# Designing a minibinder against a Thorarchaeota HD domain protein

The target was an HD domain-containing protein from a Thorarchaeota archaeon.

Target sequence: MDDELIDGLQNLVETTTAEAAIAEWWDLAGVSERPIFNYRFDHVREVVSLAQVLARDVGADADVVTVAAWLHDLAKPGLGGVKNHAKVSADMAEEYLRERGLDKEFIDRVSEAVSRHAGLTLDAPLETKEAQVVWEADKLVKLGIVGFVHFLLNTVRLTPDQSIRQMSHNLREFLPLAKQIADSMHTDLARELAQSRLDHLHAIAEMFSEELGVNE

Starting binder sequence: ESLTSEERVARIEAIAESTGFDVNFIYGVLYFFFGVDLFDDDDDDDEDDDENEDELFSLLEDIAEEEQ

Folding the sequences together gives this model.
């Protein structure tokens, strides 16, 4: 993999997500060159890291997976909604890579993986290992302690008047949905990681409720 | 067919009432997982986001049936 390409992808994603995060948190940060919190960049970096681990485990093309993971949310640099973001991100990725002279077959494989990353669950594996790995990494990042912290931070931004007790209740409401997401993993390592993260969520939910004196 | 923001809010409230899930939890999942912002006037929100909402609502309904 060309290090210059990867540096360019990281700079693109970091810049666009930072601009969005600055706008989203403006009333807390004031005038600043850096966002207080850049969820989307953290998310993309974690997806890249996990996708590379999963790709090695199943023998997927590491170059395709790495590029697709960096670009998978290109159309969605902030918290706000973007219509059909997986397809738009795939189209943006195609244009970016074409302008840099990447091979058409490589670009098509990246675009396919990016276009298929949406949704919470899968009934059956995706058609390629690369698409499967990117999808699984994207969902794994949202499970476990890190995903829970990101969920809490985003819901405070979105829904004012959230109390700590409501956050504990929201975590408990998430547990059965998290199980559905975890059950959608098809590769062996992703299944193992998802189960471990689900177990951690259950443990945190229990500790959270016990400390607050709320028992369901 | 695409839904208006008002129709989406009503739909979410109906799902919350029928399943027992908190409405703010549903808003949070839509925003966090799908990037659906029901209150942002800057975006066109009348497209394929309906499929993501349908997926979530079906999952929540299935969960509510199995738990009760």
């Amino acid at each position: 993999m060309d290090d210059e390409l990867i540096d360019g992808l990281q700079n693109l994603v970091e810049t666009t997500t930072a601009e969005a995060a600055i706008a989203e948190w403006w009333d807390l940060a004031g005038v600043s060159e850096r966002p207080i919190f850049n969820y989307r960049f953290d998310h993309v970096r974690e997806v890249v890291s996990l996708a590379q681990v999963l790709a090695r485990d199943v023998g997927a093309d590491a170059d395709v997976v790495t590029v697709a993971a960096w670009l998978h949310d290109l159309a969605k640099p902030g918290l706000g909604g973007v219509k059909n973001h997986a397809k738009v991100s795939a189209d943006m990725a195609e244009e970016y890579l074409r302008e840099r002279g990447l091979d058409k077959e490589f670009i098509d494989r990246v675009s396919e993986a990016v276009s298929r990353h949406a949704g919470l669950t899968l009934d059956a594996p995706l058609e390629t290992k690369e698409a499967q790995v990117v999808w699984e990494a994207d969902k794994l990042v949202k499970l476990g302690i890190v995903g829970f912290v990101h969920f809490l931070l985003n819901t405070v931004r979105l829904t004012p008047d959230q109390s700590i007790r409501q956050m504990s209740h929201n975590l408990r409401e998430f547990l059965p949905l998290a199980k559905q997401i975890a059950d959608s993993m098809h590769t062996d390592l992703a299944r193992e990681l998802a189960q471990s993260r689900l177990d951690h969520l259950h443990a945190i939910a229990e500790m959270f409720s016990e400390e607050l004196g709320v028992n369901e | 067919e695409s839904l208006t923001s008002e129709e989406r809010v009503a739909r979410i409230e109906a799902i919350a009432e029928s399943t027992g899930f908190d409405v703010n939890f549903i808003y949070g999942v839509l925003y966090f997982f799908f990037g659906v912002d029901l209150f942002d006037d800057d975006d066109d929100d009348d497209e394929d986001d309906d499929e993501n909402e349908d997926e979530l609502f079906s999952l929540l309904e299935d969960i509510a049936e199995e738990e009760q």

All structures were generated by a model, and the effects on binding were predicted from them rather than measured.

## Round 1: Y31E, G35D, D43L

Together, these mutations were predicted to be harmless, and the starting design remained the incumbent. Binder Y31 had hydrogen-bonded to the target backbone at L79 and G80, and glutamate gave that up. In exchange, the new D35 formed a salt bridge with target K76 and a hydrogen bond to H85, so losses and gains may have cancelled. Binder position 43 made no lasting contact.

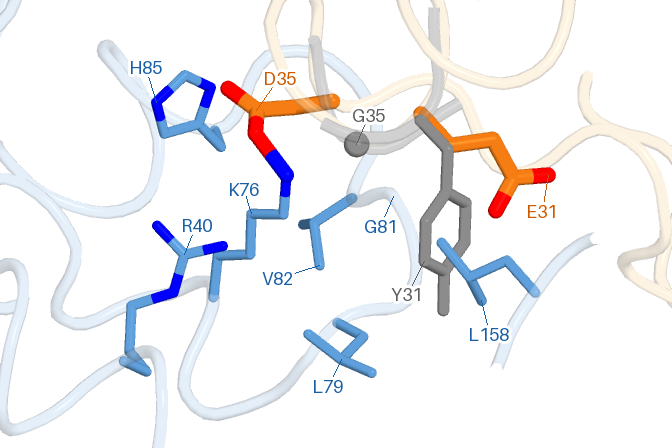
G35D and Y31E near target K76, L79 and H85, with old side chains gray, new ones orange and target residues blue. These views use one predicted model apiece and draw its polar contacts as dashes; some don't hold up in repeat predictions, and the text doesn't count them.

## Round 2: D22I, D43N, L59M

This set was computed to be unfavorable and was dropped. Binder L59 had rested against target L120, T121, L177 and Q180, while D22 lay beside target E173. The variant could not be placed reliably, leaving the responsible mutation unknown.

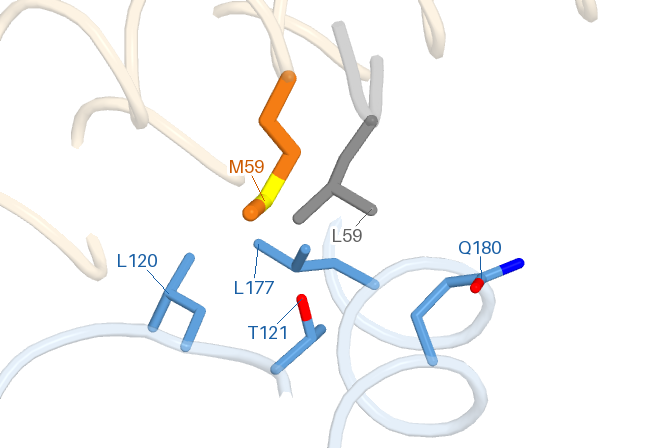
L59M laid onto the incumbent's pose, beside target L120, T121, L177 and Q180.

## Round 3: F32Y, L56F

The modelled interaction was about as strong as before, so the incumbent stayed. Tyrosine kept the binder's ring among target Y39, H150, F151 and N154, trading contact with K142 for a hydrogen bond to the G147 backbone. That pocket apparently had room for a polar group. Binder F56 touched target L177, as leucine had.

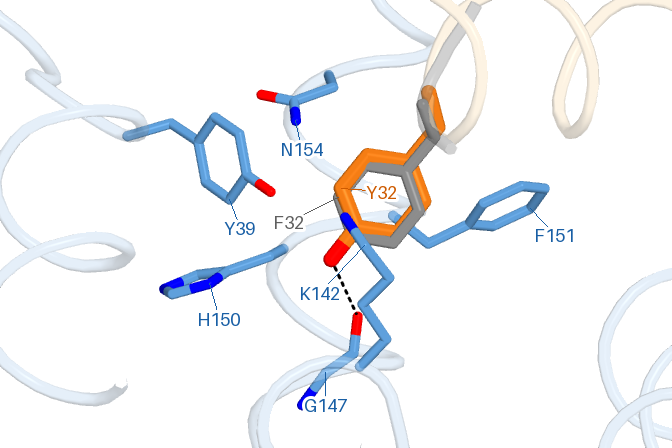
F32Y among target Y39, G147, H150, F151 and N154.

## Round 4: F21L, D37I, E55L

Predicted to destabilize the complex, this trio was discarded. Binder E55 had hydrogen-bonded to target L120 and T121, which a leucine side chain cannot do, and binder F21 had leaned on target E173. Either loss could have mattered, but no dependable bound structure emerged.

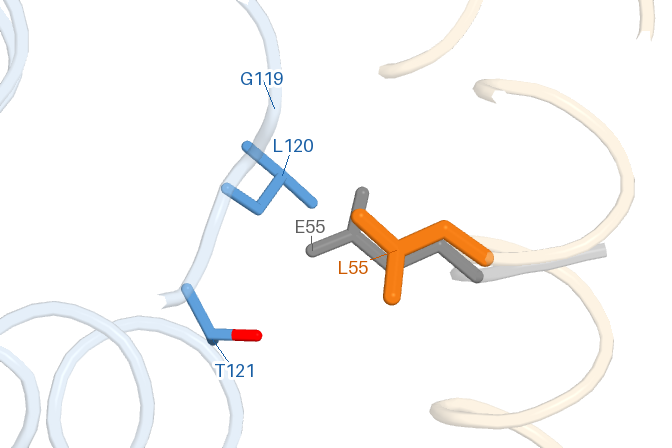
E55L overlaid on the incumbent's pose, near target G119, L120 and T121.

## Round 5: F21R, V29I, Y31F

These mutations were predicted to diminish binding and were not kept. Y31F removed the hydroxyl available for bonding to target L79 and G80, V29I added bulk where valine had met target F151 and L177, and F21R replaced a ring with a charge. With the variant's placement uncertain, all were plausible causes.

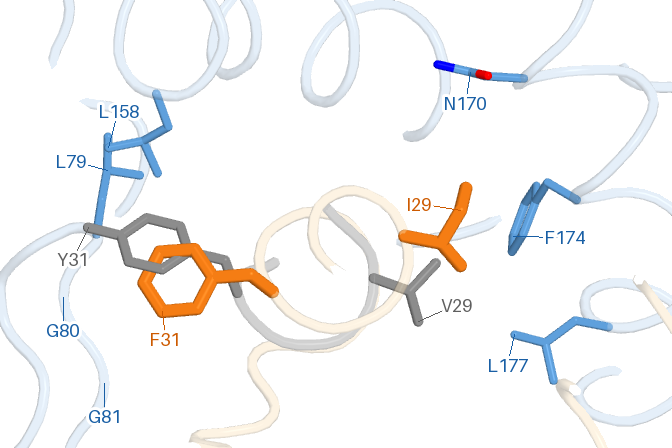
Y31F and V29I with target L79, G80, L158 and L177.

## Round 6: F32S, L56A

The modelled interaction got weaker, and the pair was rejected. Serine removed the binder ring that had sat among target Y39, H150 and F151, while alanine shortened the side chain facing target L177. Lost packing was a likely explanation, although the binding geometry was unresolved.

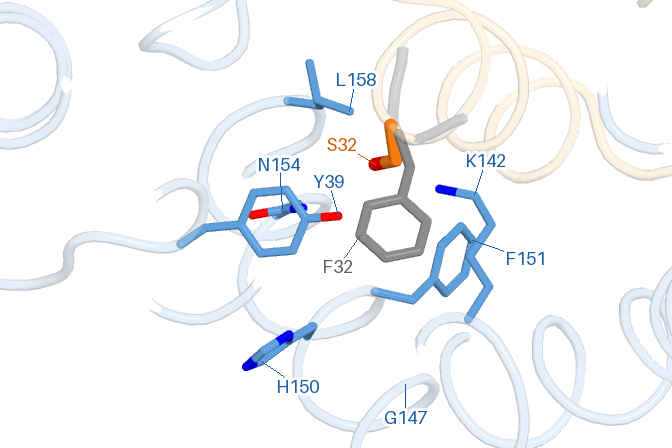
F32S with target Y39, K142, H150 and F151.

## Round 7: G35F, E55Q

This pair was computed to be neutral and was not adopted. Binder F35 preserved the backbone hydrogen bond with target G81 and added contact with R40, K76 and L79. Binder Q55 still bonded to the target's L120 backbone, though no longer to T121, suggesting that a negative charge was dispensable here.

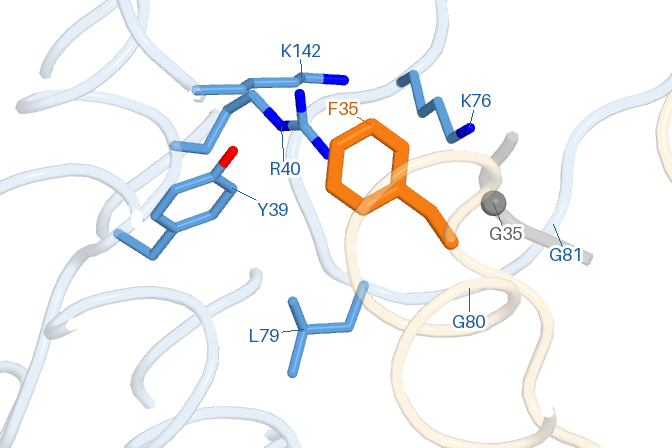
G35F beside target R40, K76, L79 and G81.

## Round 8: F25L, E55A, E67M

The combination was predicted to be harmful and was set aside. Binder F25 had nestled against target F151, N170, E173 and F174, a surface leucine might cover less well. E55A also removed a hydrogen-bonding side chain, whereas binder E67 had only grazed target P176. There was no trustworthy structure to separate these effects.

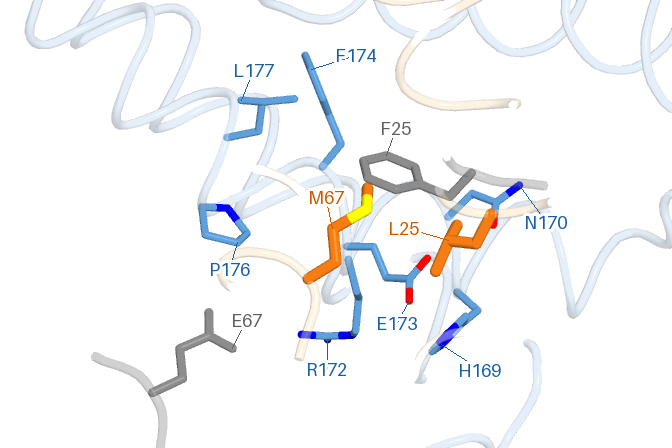
F25L and E67M placed on the incumbent's pose, near target N170, E173, F174 and P176.

## Round 9: F25N, D49Y

Binding was predicted to diminish, so the incumbent held. Binder D49 had been peripheral, making the swap of the well-packed F25 ring for a small amide the likelier cause. That remained an inference, since the variant found no convincing position on the target.

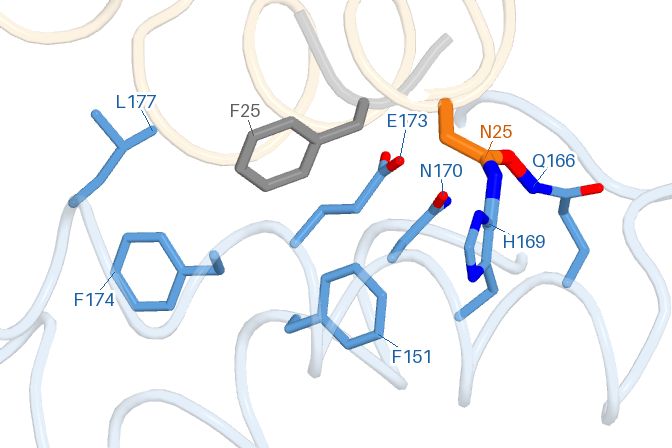
F25N with target F151, N170, E173 and F174.

## Round 10: F33Q, D37E

These changes were predicted to be harmless but were not carried forward. Binder F33 had reached target L120, K142, F174 and I181. Glutamine lost the F174 and I181 contacts but hydrogen-bonded to K142, perhaps in compensation. Binder E37 had no consistent partner.

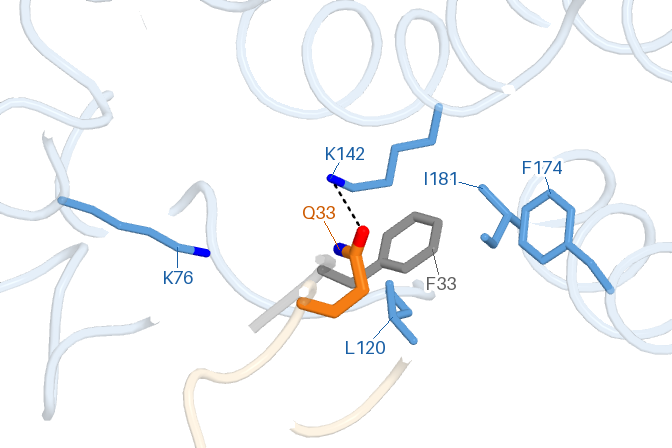
F33Q among target L120, K142, F174 and I181.

## Round 11: F32H, F34H

The histidines were predicted to stabilize the complex, and this variant became the incumbent. Binder H32 kept a ring against target Y39, H150 and F151 while gaining a hydrogen bond to N154, chemistry that seemed to suit a partly aromatic, partly polar pocket. Binder H34 stayed on target L120 but lost G119. This round alone could not divide the credit.

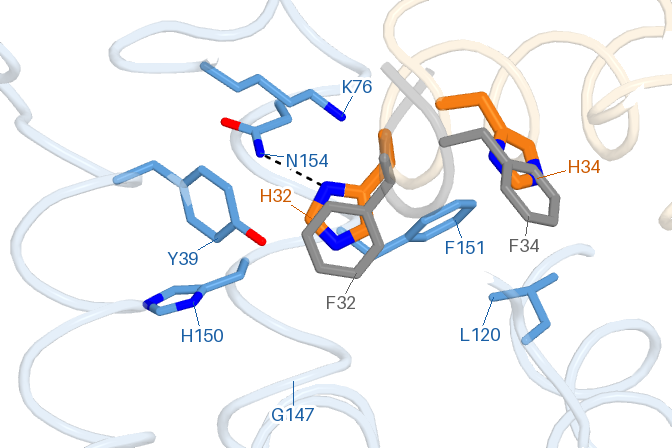
F32H and F34H with target Y39, L120, H150, F151 and N154.

## Round 12: V29A, D46N

This pair was computed to be favorable, and both mutations were kept. Binder V29 had contacted target F151 and L177, whereas alanine only brushed F151. Meanwhile binder F25 regained contact with target F151, lost in the previous round, so the smaller neighbor may have let its ring settle. Binder N46 had no steady partner, though removing a charge could also have contributed.

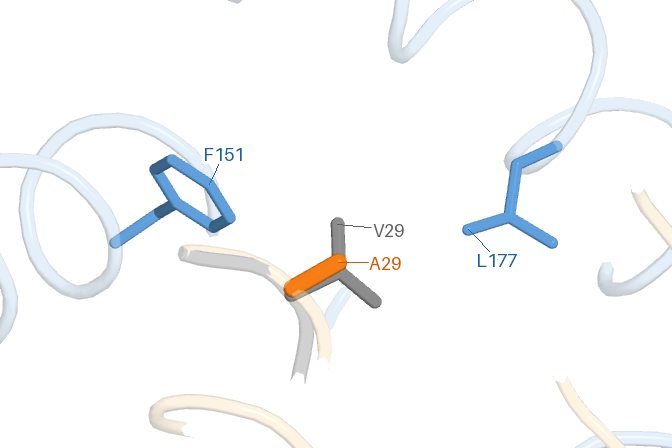
V29A beside target F151 and L177.

## Round 13: F39Y, L59I, D62K

The modelled interaction got stronger, giving a new incumbent. Binder K62 hydrogen-bonded to target Q180, which the shorter aspartate had not engaged. Binder I59 also touched Q180 while retaining target L120, T121 and L177, and the binder's own Y39 stayed against target L158. Closer engagement of Q180 was a plausible source of the gain.

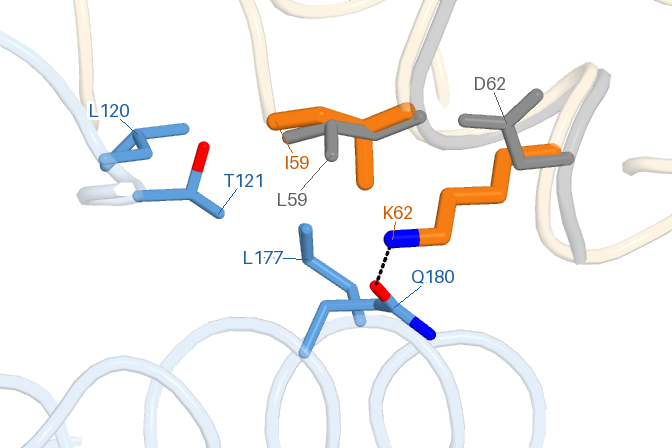
L59I and D62K with target L120, T121, L177 and Q180.

## Round 14: H34F, E51D

The effect was computed to be neutral, leaving the incumbent in place. Either ring at binder position 34 met target L120, and position 51 stayed at the fringe. This hinted that H32 had been the more useful histidine in round 11.

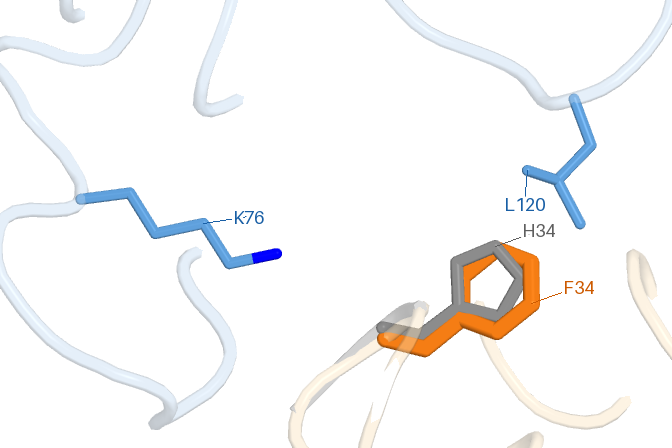
H34F near target K76 and L120.

## Round 15: Y27R, E53V

Predicted to boost binding, both mutations joined the incumbent. Binder Y27 had simply rested on target L158. The long, flexible arginine kept that contact, reached target T159 and hydrogen-bonded to the L158 backbone. Binder position 53 made no regular contact before or after, so R27 was the likelier contributor, though it was not tested alone.

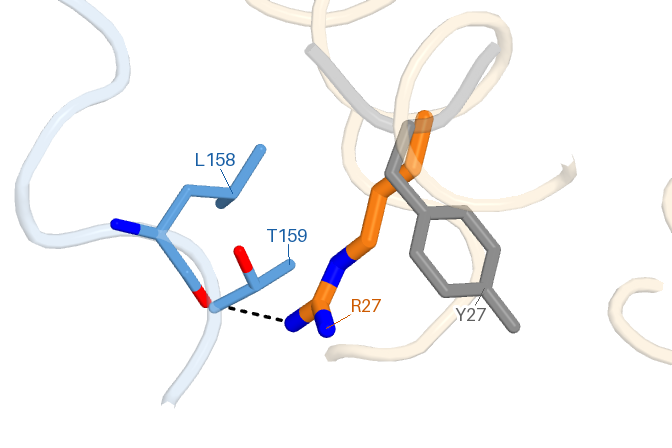
Y27R beside target L158 and T159.

## Round 16: G35D, D48E, E67Q

These mutations were predicted to destabilize the complex and were dropped. Binder D35 formed salt bridges with target R40 and K76 but lost glycine's backbone bond to G81. Binder E48 gained a bond to the target's N84 backbone, and binder Q67 remained marginal. The contacts did not clearly explain the decline.

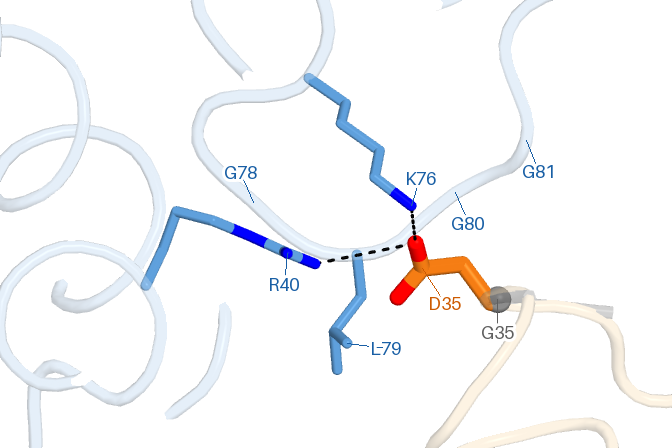
G35D with target R40, K76, L79, G80 and G81.

## Round 17: R27W, Y31L

This pair was computed to be unfavorable, and the incumbent stood. Tryptophan lost arginine's hydrogen bond to the target's L158 backbone and scarcely reached T159. Binder L31 touched target T155 and L158 but left L79. Both changes may have loosened the hold on these target loops.

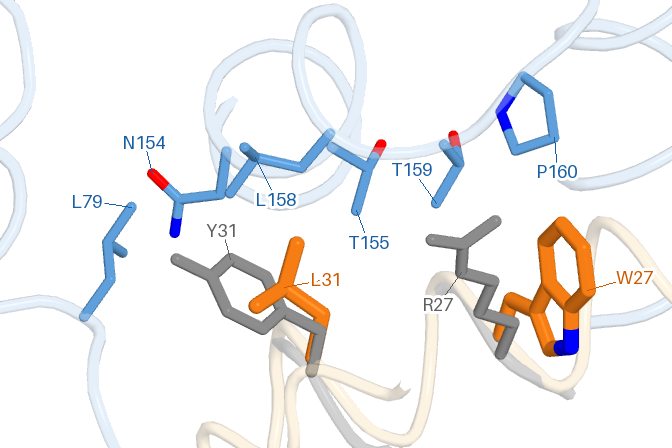
Y31L and R27W near target L79, T155, L158 and T159.

## Round 18: D22T, Y31L, G35D

The modelled interaction got weaker, so none of these was retained. Binder T22 replaced a like-charge pairing with a hydrogen bond to target E173, but gave up target Q166 and H169. Binder D35 again formed salt bridges with target R40 and K76, and binder L31 met target L79, N154 and L158. Elsewhere, binder R27 lost its bond to the L158 backbone, a possible cost of the rearrangement.

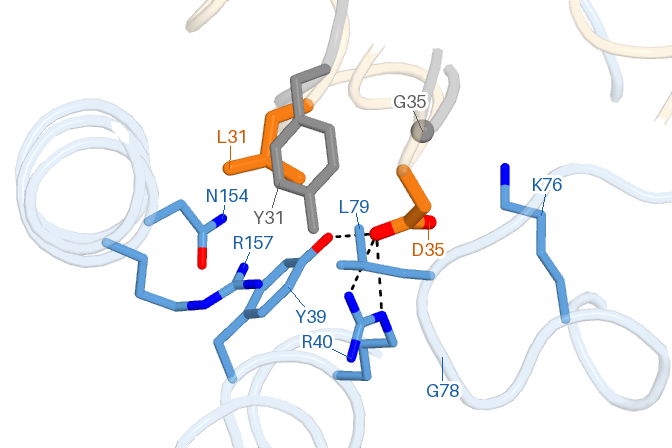
G35D and Y31L among target Y39, R40, K76, L79 and N154.

## The final design

The best design came from round 15 and carried Y27R, V29A, F32H, F34H, F39Y, D46N, E53V, L59I and D62K. Its modelled interaction was far stronger than the starting design's, and its interface was predicted with confidence.

Final binder sequence: ESLTSEERVARIEAIAESTGFDVNFIRGALYHFHGVDLYDDDDDDNEDDDENVDELFSILEKIAEEEQ

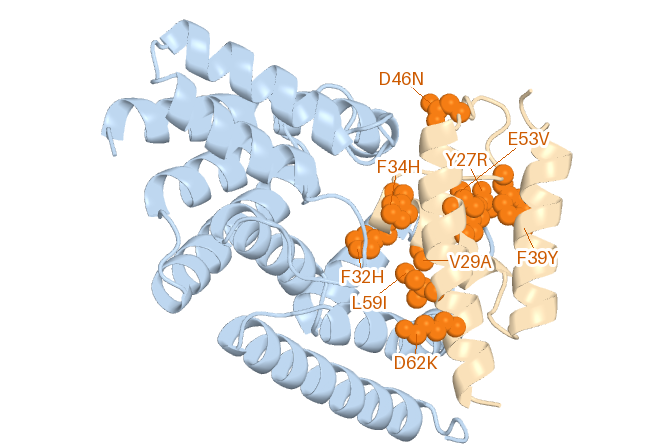
The final complex, with the target pale blue, the binder pale orange and side chains that differ from the start as orange spheres.

## What this target wants

The predictions favored rings along the binder's second helix: F25 against target F151 and F174, Y31 between target L79 and L158, and a ring at position 32, where histidine could also bond to target N154. Binder positions 33 and 34, beside target L120, tolerated polar as well as hydrophobic residues, and a small alanine sufficed at 29.

Around that core, the favored designs used long polar side chains for hydrogen bonds: binder R27 to the target's L158 backbone, binder E55 to its L120 backbone and, less consistently, binder K62 to its Q180. The binder's hydrophobic L56, I59 and I63 covered the target surface around L177 and Q180.

The changes to avoid, all tested only in combination, were removing the ring at binder position 25 or 32, making 55 nonpolar, and placing tryptophan at 27 or leucine at 31. Glycine remained the safer choice at 35, since aspartate formed salt bridges every time yet never appeared in a variant with better predicted binding.